The target was bacterial large ribosomal subunit protein uL29: MKAEDIKGKTADELKKMLVDLKQQQMTLRFQKAGGQLSNTAQIRGLRRDIARIQTVLEQQKGGPTAAKAKSPKSAKKTKAA

The starting antibody Fv, with heavy (HC) and light (LC) chains each numbered sequentially, was: VH: QVQLQQSGPELVRPGASVKMSCKASGYSFTTYLMHWVKQRPGQALEWIGMIWPETGQVTLNQKFRGKATLNVDKSSNTAYMQLSSLTSEDSAVYYCARLTRATAYWGQGTTLTVSS VL: DIQMTQSPASLSASVGETVTITCRASENIGRYLTWYQQKQGKSPQLLVYNADTLEEGVPSRFSGSGSGTQFSLKINSLQPEDFGGYFCQHNYGPTTTFGGGTKLEVK

Predicted complex (target, then binder):
């Protein structure tokens, strides 16, 4: 993911991207656990993209948000594998 | 702007194969799974499968094993679906879509007509 | 695979009425339920995600609710543009499935 994919996004847009990338990460972990996916480099790439978005969100808010007030509660059991 | 531009309508004979395309723009093509969905006239949406463009790894709905083949070309940001051994039951609109928990982007659909 | 049972399959209603469409999942999917509207001849359009969050631009007369296995889409005070198809979809993962759909027609 490139910087231009994050540039100019609002906090709400970045939060949606974060939800989506975390879901993607879960899906790929499931495929890896099932033996369908062996390339962990791409899973690490997603982790880095997620961290980059979290950093931008933190910078836009001037510090730690109170929170995860709208934390998605990624459905308690988001790990499918 | 995320866009999924699909190839034009197809008219084919029973027993043939067809390959349709879905060109993605406005986002990092390899970051997200690409889904394919079938819809017969007046019928429900039916999930065909998904492909991860980064690796080409595919997960198919069991119903479509042997029927659908999914591929990507990362250099052109294009996903492909091939349908084989066509019958009248394959006549439908086929969508590519980027589907996640918080977003959904759909192509405009490719109409396939299988006619003798 | 997780099955989505949507009801009713068709529904006739008048402008100004309130209608409710339901979806039941065969397994607990948390709140990862998406609702789409589909006009004839068009691609599906996102209405509600995560069971109860309206997509930007969707009128507030639409509301989603539910969690676990039971979900509803409510449309208050139907407008002429609301007639068409409605589908639910689970986004629990790793795969997805759609409900059978509801055709909402003007009475």
């Amino acid at each position: 993911m490139k910087a231009e994919d994050i540039k100019g996004k609002t906090a709400d847009e970045l939060k949606k991207m974060l939800v989506d990338l975390k879901q993607q990460q879960m899906t790929l972990r499931f495929q890896k656990a099932g033996g369908q996916l062996s390339n962990t480099a791409q899973i690490r790439g997603l982790r880095r993209d997620i961290a980059r978005i979290q950093t931008v969100l933190e910078q836009q808010k001037g510090g730690p948000t109170a929170a995860k007030a709208k934390s998605p509660k990624s459905a308690k059991k988001t790990k499918a594998a | 702007q995320v866009q999924l531009q699909q190839s034009g309508p197809e008219l084919v004979r029973p027993g043939a194969s067809v390959k349709m395309s879905c060109k993605a723009s406005g986002y990092s093509f390899t970051t997200y799974l690409m889904h394919w969905v079938k819809q017969r006239p007046g019928q429900a949406l039916e999930w065909i499968g998904m492909i991860w463009p980064e690796t080409g790894q595919v997960t198919l709905n069991q119903k479509f094993r042997g029927k659908a083949t999914l591929n990507v070309d990362k250099s052109s940001n294009t996903a492909y679906m091939q349908l084989s051994s066509l019958t009248s039951e394959d006549s439908a609109v086929y969508y590519c879509a980027r589907l996640t928990r918080a977003t959904a982007y759909w192509g405009q659909g490719t109409t396939l007509t299988v006619s003798s | 695979d997780i099955q989505m049972t949507q009801s009713p399959a068709s529904l006739s209603a008048s402008v100004g009425e309130t209608v409710t469409i339901t979806c039941r999942a065969s397994e607990n999917i948390g709140r990862y339920l998406t609702w789409y509207q589909q006009k004839q001849g068009k691609s599906p359009q996102l209405l509600v995600y995560n069971a109860d969050t309206l997509e930007e631009g969707v009128p507030s007369r639409f509301s989603g609710s539910g969690s676990g296995t039971q979900f509803s889409l409510k449309i208050n005070s139907l407008q002429p543009e609301d007639f068409g198809g409605y589908f639910c979809q689970h986004n629990y993962g790793p795969t997805t499935t759609f409900g059978g759909g509801t055709k909402l027609e003007v009475k």

All structures, and every rise, fall or lack of change in binding, were computed rather than measured.

The first design carried LC P94A, at a CDR-L3 proline that rested against target Phe30. Computed binding went up, and the design became the parent. LC Ala94 kept that contact and added packing and a backbone hydrogen bond with target Gln31, probably because alanine has the backbone NH that proline lacks. LC Tyr32 also gained contacts with target Gln23 and Met26.

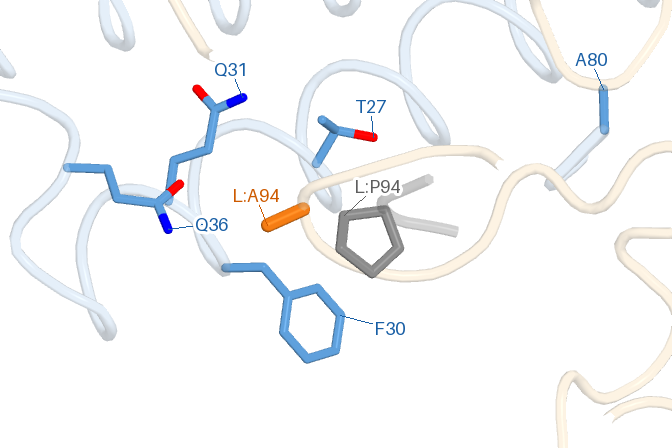
LC P94A near target Phe30 and Gln31, with the old side chain gray, the new one orange and target residues blue. Each close-up shows one of several predicted models, with close polar atoms joined by dashes; a bond that most other predictions lack is treated as absent in the text.

HC T100G+R101F altered CDR-H3, where the threonine hydrogen-bonded to target Asp20 and the arginine lay against target Val19 and Gln23. Computed binding rose, and both changes were kept. HC Gly100 only grazed Asp20, but HC Phe101 retained the packing, and its backbone hydrogen bond moved from Gln23 to Asp20. An uncharged ring may suit this partly nonpolar patch, although neither change was tested alone.

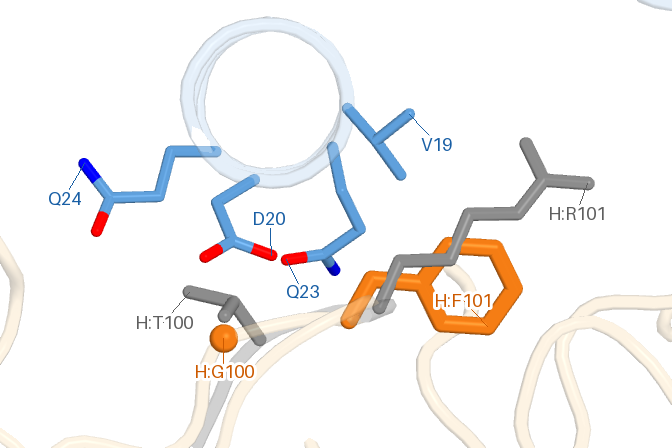
HC T100G+R101F with target Val19, Asp20, Gln23 and Gln24.

Next came HC Y27I+T103Y with LC Y92P. HC Tyr27 had brushed target Asp5, HC Thr103 had touched target Lys16 and hydrogen-bonded to Asp20, and LC Tyr92 had covered target Met26 and Phe30. Computed binding went down sharply. No reliable binding arrangement emerged, so the cause was uncertain; tyrosine may have been too large beside Asp20, or proline may have distorted CDR-L3.

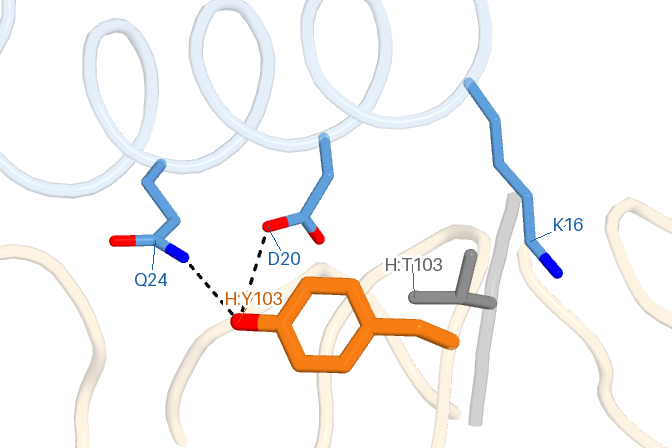
HC T103Y with target Lys16, Asp20 and Gln24.

HC T31L+A102M replaced a CDR-H1 threonine touching target Leu21 and a CDR-H3 alanine touching target Lys16 and Val19. The result was a large fall in computed binding. Both positions kept their backbone hydrogen bonds, but HC Leu31 met target Met1 instead of Leu21, HC Met102 found no new partner, and LC Tyr49 and Glu55 lost target Lys16. Either larger side chain could have disturbed the fit.

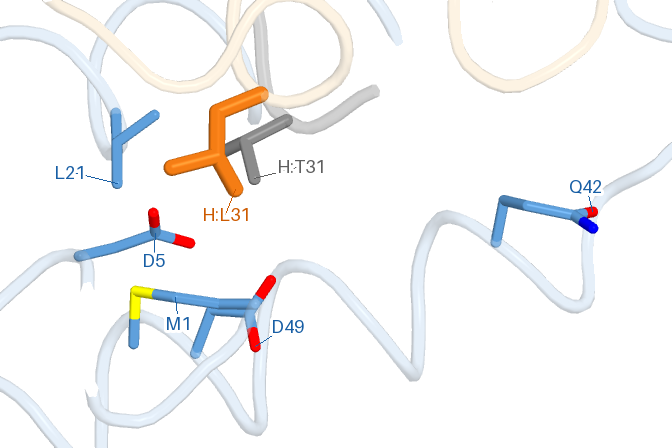
HC T31L with target Met1, Asp5 and Leu21.

HC F101H was combined with LC Y32L+Y49T. In the parent, these three rings contacted target Val19 and Gln23, Gln23 and Met26, and Lys16, respectively. Computed binding dropped steeply. HC His101 lost Val19, LC Leu32 held only Met26, and LC Thr49 had no stable partner. LC Asn91 also lost its backbone hydrogen bond to target Gln23, suggesting a looser fit around that residue, though no single change could be blamed.

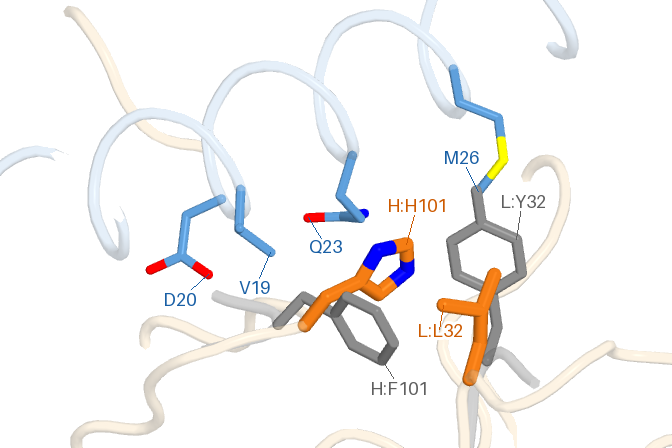
HC F101H and LC Y32L with target Val19, Asp20, Gln23 and Met26.

HC L33A+E54Q+F101H involved all three heavy-chain loops, where the leucine contacted target Gln24, the glutamate Gln42, and the phenylalanine Val19 and Gln23. Computed binding went up, making this the new parent. HC Ala33 kept a backbone hydrogen bond to Gln24, HC Gln54 formed hydrogen bonds with target Ala41 and Gln42, and HC His101 this time preserved the phenylalanine's contacts. HC Met50 and Trp52 reached target Thr27, perhaps using room freed by the alanine. The individual contributions were not separated.

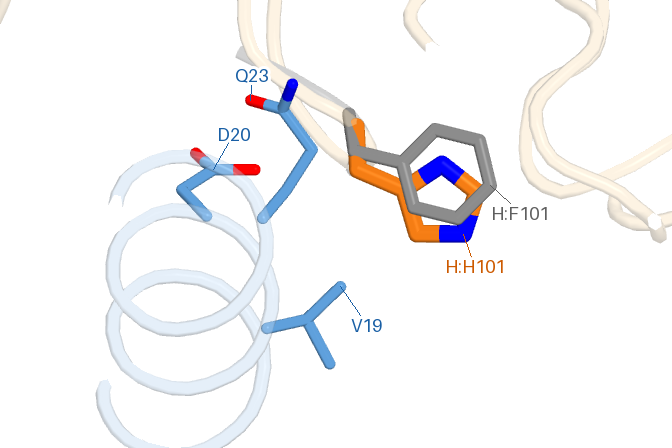
HC F101H with target Val19, Asp20 and Gln23.

In HC W52N+T103D, the original CDR-H2 tryptophan spanned target Gln24, Thr27, Leu28 and Gln42 and hydrogen-bonded to Gln31, while the threonine bonded to target Asp20. Computed binding fell far below the parent's, and the Fv could not be placed with confidence. Asparagine probably could not cover the same surface as the indole, and aspartate may have been repelled by Asp20.

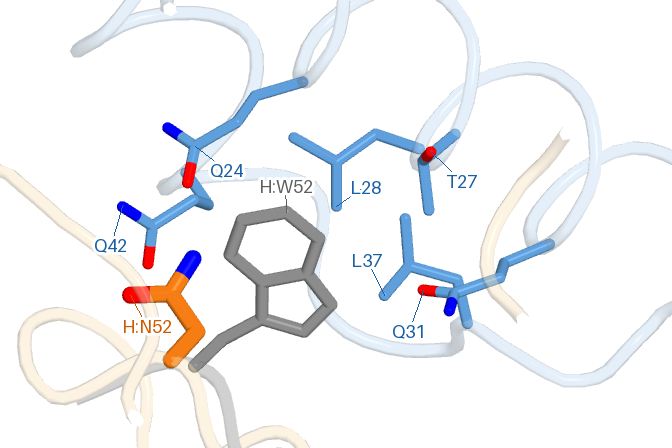
HC W52N laid onto the parent's pose, with target Gln24, Thr27, Leu28, Gln31 and Gln42.

HC T103K with LC A94L changed the threonine beside target Lys16 and Asp20 and the alanine beside target Phe30 and Gln31. Computed binding went down greatly. The model gave no dependable contacts to interpret, but lysine would bring like charge close to Lys16, and leucine might crowd a site where the binder's backbone approached the target closely.

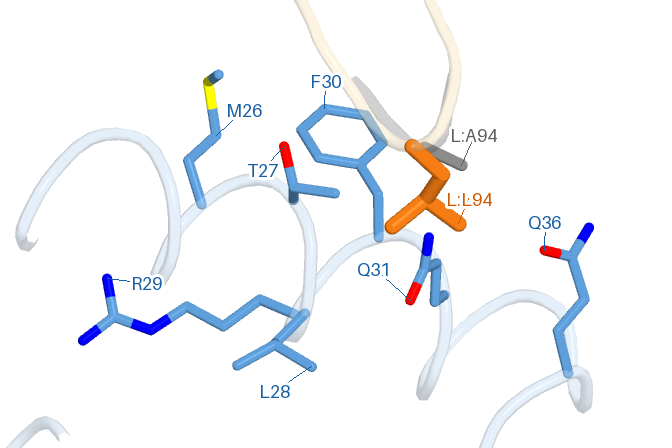
LC A94L laid onto the parent's pose, with target Thr27, Phe30 and Gln31.

Another design joined HC Y32H to LC N91E+Y92L. HC Tyr32 had packed against target Leu21 and Gln24, LC Asn91 had hydrogen-bonded to target Gln23, and LC Tyr92 had lain across target Met26 and Phe30. Computed binding declined. HC His32 lost Leu21, LC Glu91 retained only its backbone bond, and LC Leu92 lost Phe30. Reduced nonpolar coverage and the missing side-chain bond were both plausible causes.

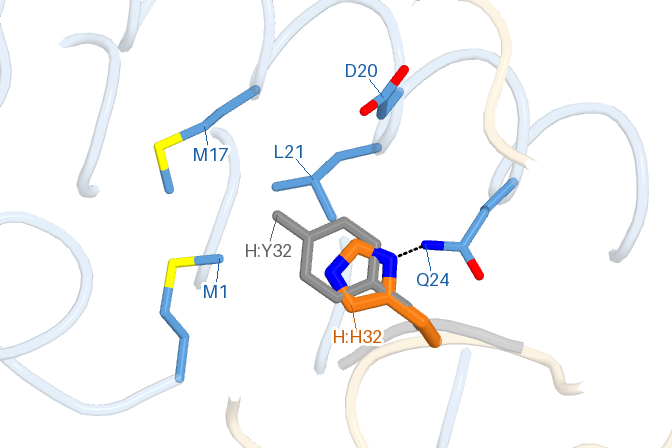
HC Y32H with target Asp20, Leu21 and Gln24.

HC A33R with LC G93S replaced two small residues whose backbones hydrogen-bonded to target Gln24 and Thr27, respectively. A steep drop in computed binding followed. The Fv sat differently on the target, with HC Arg33 forming a salt bridge to Glu13 and LC Ser93 skimming Thr10 and Asp12. The original site probably lacked room for one or both side chains.

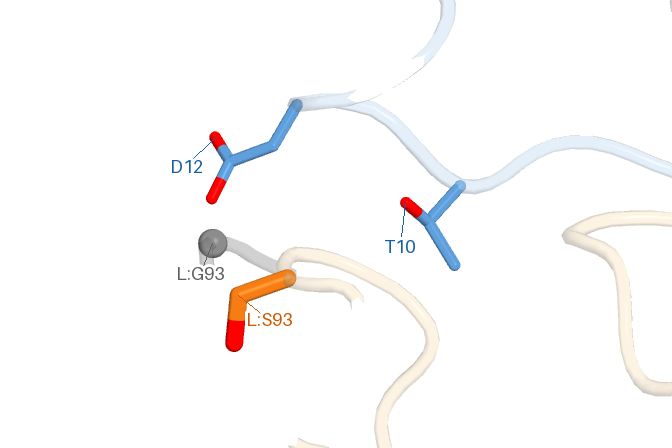
LC G93S with target Thr10 and Asp12, the parent laid onto the new pose.

HC T31H changed a threonine that touched target Met1 and Leu21 and bonded through its backbone to Gln24. Computed binding went down. HC His31 gained a hydrogen bond to target Asp49 but lost Leu21, and HC Gln54 lost its bonds to target Ala41 and Gln42. Leucine at HC position 31 had also missed Leu21, suggesting that the compact, branched threonine fitted this spot better.

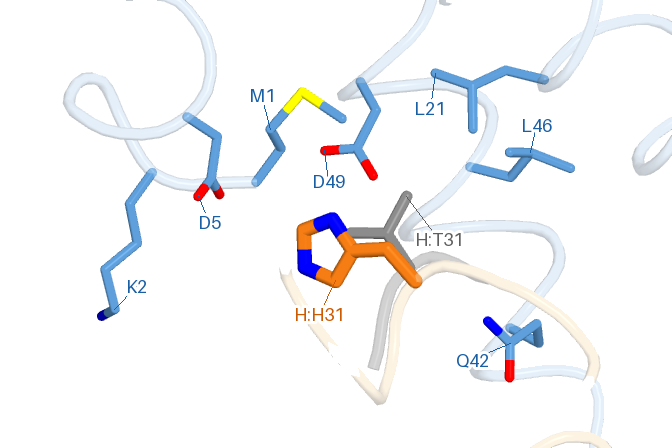
HC T31H with target Met1, Leu21, Gln42 and Asp49.

HC P53F+L99I was paired with LC Y49A. The proline and leucine made only marginal contact with target Gln42 and Gln23, respectively, and the framework tyrosine leaned on target Lys16. Computed binding fell substantially. None of the new residues held a steady contact, and HC Thr30, Thr31 and Gln54 lost interactions with target Gln42, Met1 and Ala41. The replaced heavy-chain residues may have mattered by shaping their loops.

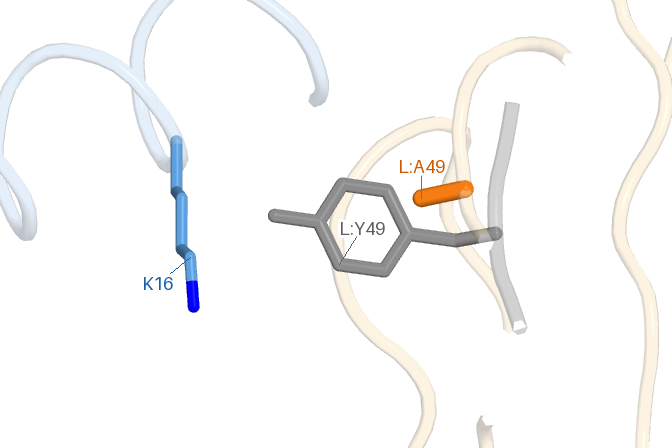
LC Y49A with target Lys16.

HC T55P+T103I exchanged one threonine next to target Asn39 and another next to target Lys16 and Asp20. Computed binding was much lower. HC Pro55 still touched Asn39, and HC Ile103 added target Met17 but lost the side-chain hydrogen bond to Asp20. Contacts also shifted in CDR-H1 and CDR-H2. Extra packing apparently could not offset the missing hydroxyl, the proline's backbone constraint, or both.

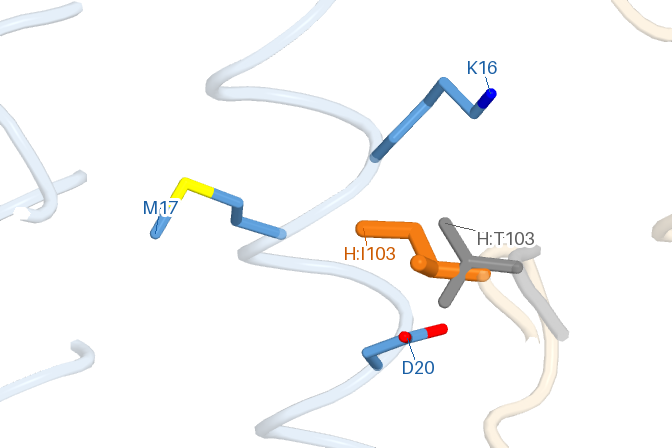
HC T103I with target Lys16, Met17 and Asp20.

HC S28Y enlarged a CDR-H1 serine that touched target Met1. Computed binding stayed about level, and the parent was retained. HC Tyr28 reached both Met1 and Lys2 of the target, while HC Thr31 lost Met1, so the change may simply have traded one peripheral contact for another.

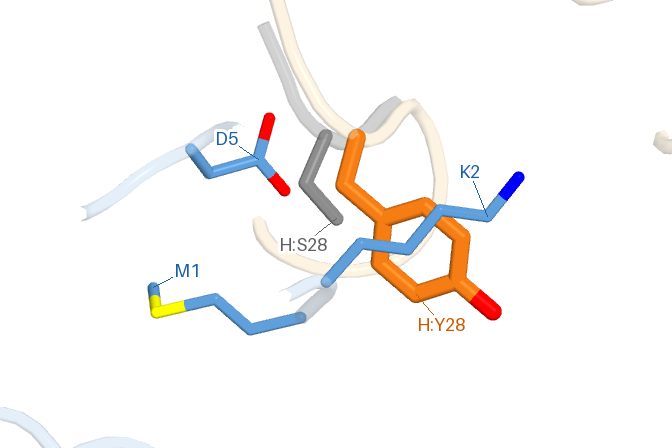
HC S28Y with target Met1, Lys2 and Asp5.

LC Y32G replaced the CDR-L1 ring lying against target Gln23 and Met26. This lowered computed binding. Glycine made no lasting contact, and HC Thr31 lost its backbone bond to target Gln24. As the only change, it indicated that the tyrosine contributed, probably by offering a broad face to the glutamine and methionine side chains.

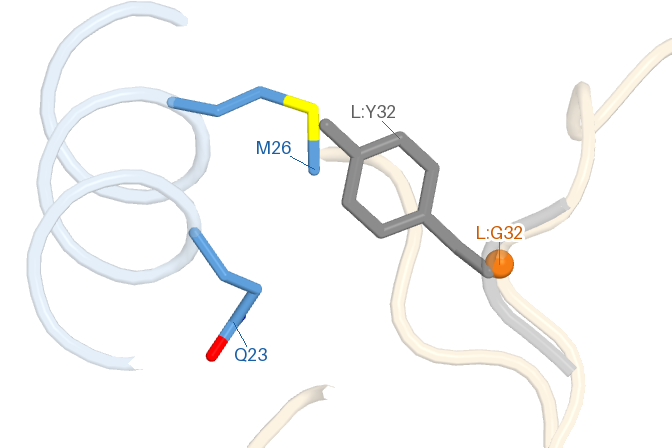
LC Y32G with target Gln23 and Met26.

HC Q54L+G100N altered the glutamine bonded to target Ala41 and Gln42 and the glycine just within reach of target Asp20. Computed binding was essentially unchanged, and neither change was kept. HC Leu54 packed against the same residues without hydrogen bonds, while HC Asn100 contacted Asp20 and bonded to target Gln24. Either both positions were tolerant or a gain balanced a loss.

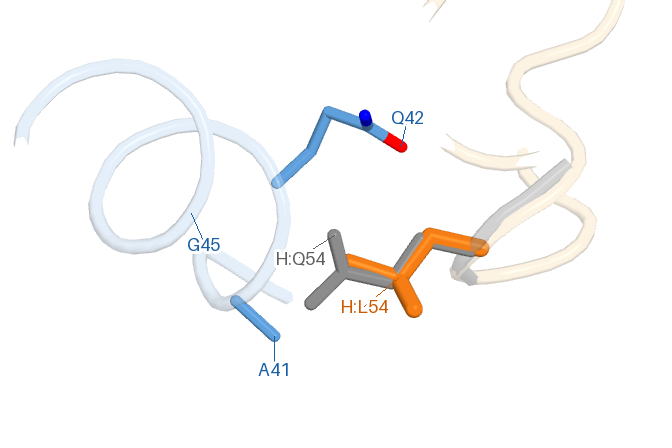
HC Q54L with target Ala41, Gln42 and Gly45.

LC E55R reversed the charge of a CDR-L2 glutamate that formed a salt bridge with target Lys16. Computed binding held roughly steady, and the parent stood. LC Arg55 had no persistent partner, and LC Tyr49 also lost Lys16. These interactions seemed to contribute little, perhaps because water competes well for a flexible lysine.

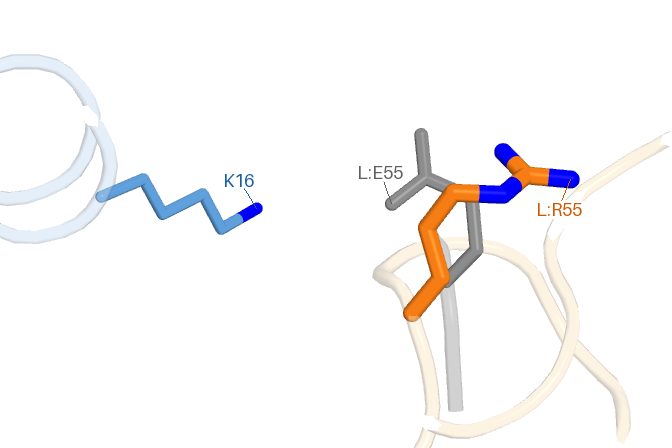
LC E55R with target Lys16.

The best design carried HC L33A+E54Q+T100G+R101H and LC P94A, with a confidently modelled interface and computed binding far above that of the starting Fv: VH: QVQLQQSGPELVRPGASVKMSCKASGYSFTTYAMHWVKQRPGQALEWIGMIWPQTGQVTLNQKFRGKATLNVDKSSNTAYMQLSSLTSEDSAVYYCARLGHATAYWGQGTTLTVSS VL: DIQMTQSPASLSASVGETVTITCRASENIGRYLTWYQQKQGKSPQLLVYNADTLEEGVPSRFSGSGSGTQFSLKINSLQPEDFGGYFCQHNYGATTTFGGGTKLEVK

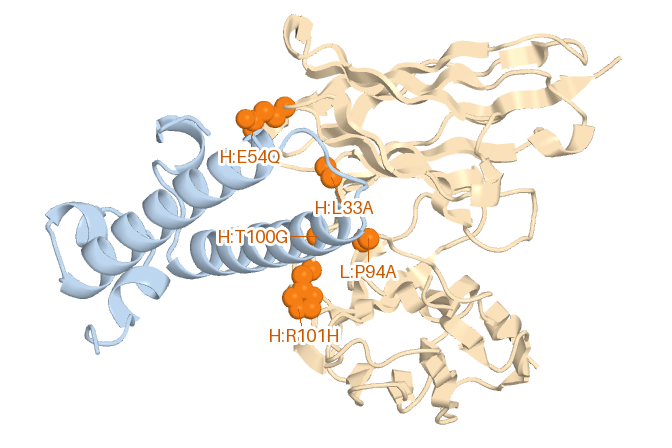
The final complex, with the target pale blue, the binder pale orange and side chains that differ from the start as orange spheres.

Overall, the predictions favored a binder that met the target helix from Lys16 to Gln31 with backbone hydrogen bonds and aromatic packing. Small residues suited the close approaches: HC Ala33 at target Gln24, HC Ala102 at Lys16 and Asp20, LC Gly93 at Thr27, and LC Ala94 at Gln31. Rings suited the broader surfaces: HC Trp52 over target Thr27 and Leu28, HC Tyr32 at Leu21, histidine or phenylalanine at HC position 101 against Val19 and Gln23, and LC Tyr32 and Tyr92 along Gln23, Met26 and Phe30. Threonine was preferred at HC position 31, beside target Leu21, and at HC position 103, where its hydroxyl bonded to target Asp20. Every design replacing HC Thr103 fared far worse, although each carried other changes; among these preferences, only LC Ala94, LC Tyr32 and HC Thr31 were tested in isolation.

The predictions disfavored adding bulk at the close approaches, stripping away those rings, and possibly adding or removing proline in CDR-H2. They were largely indifferent to extra contact at the target's N-terminus and to the salt bridge with its Lys16.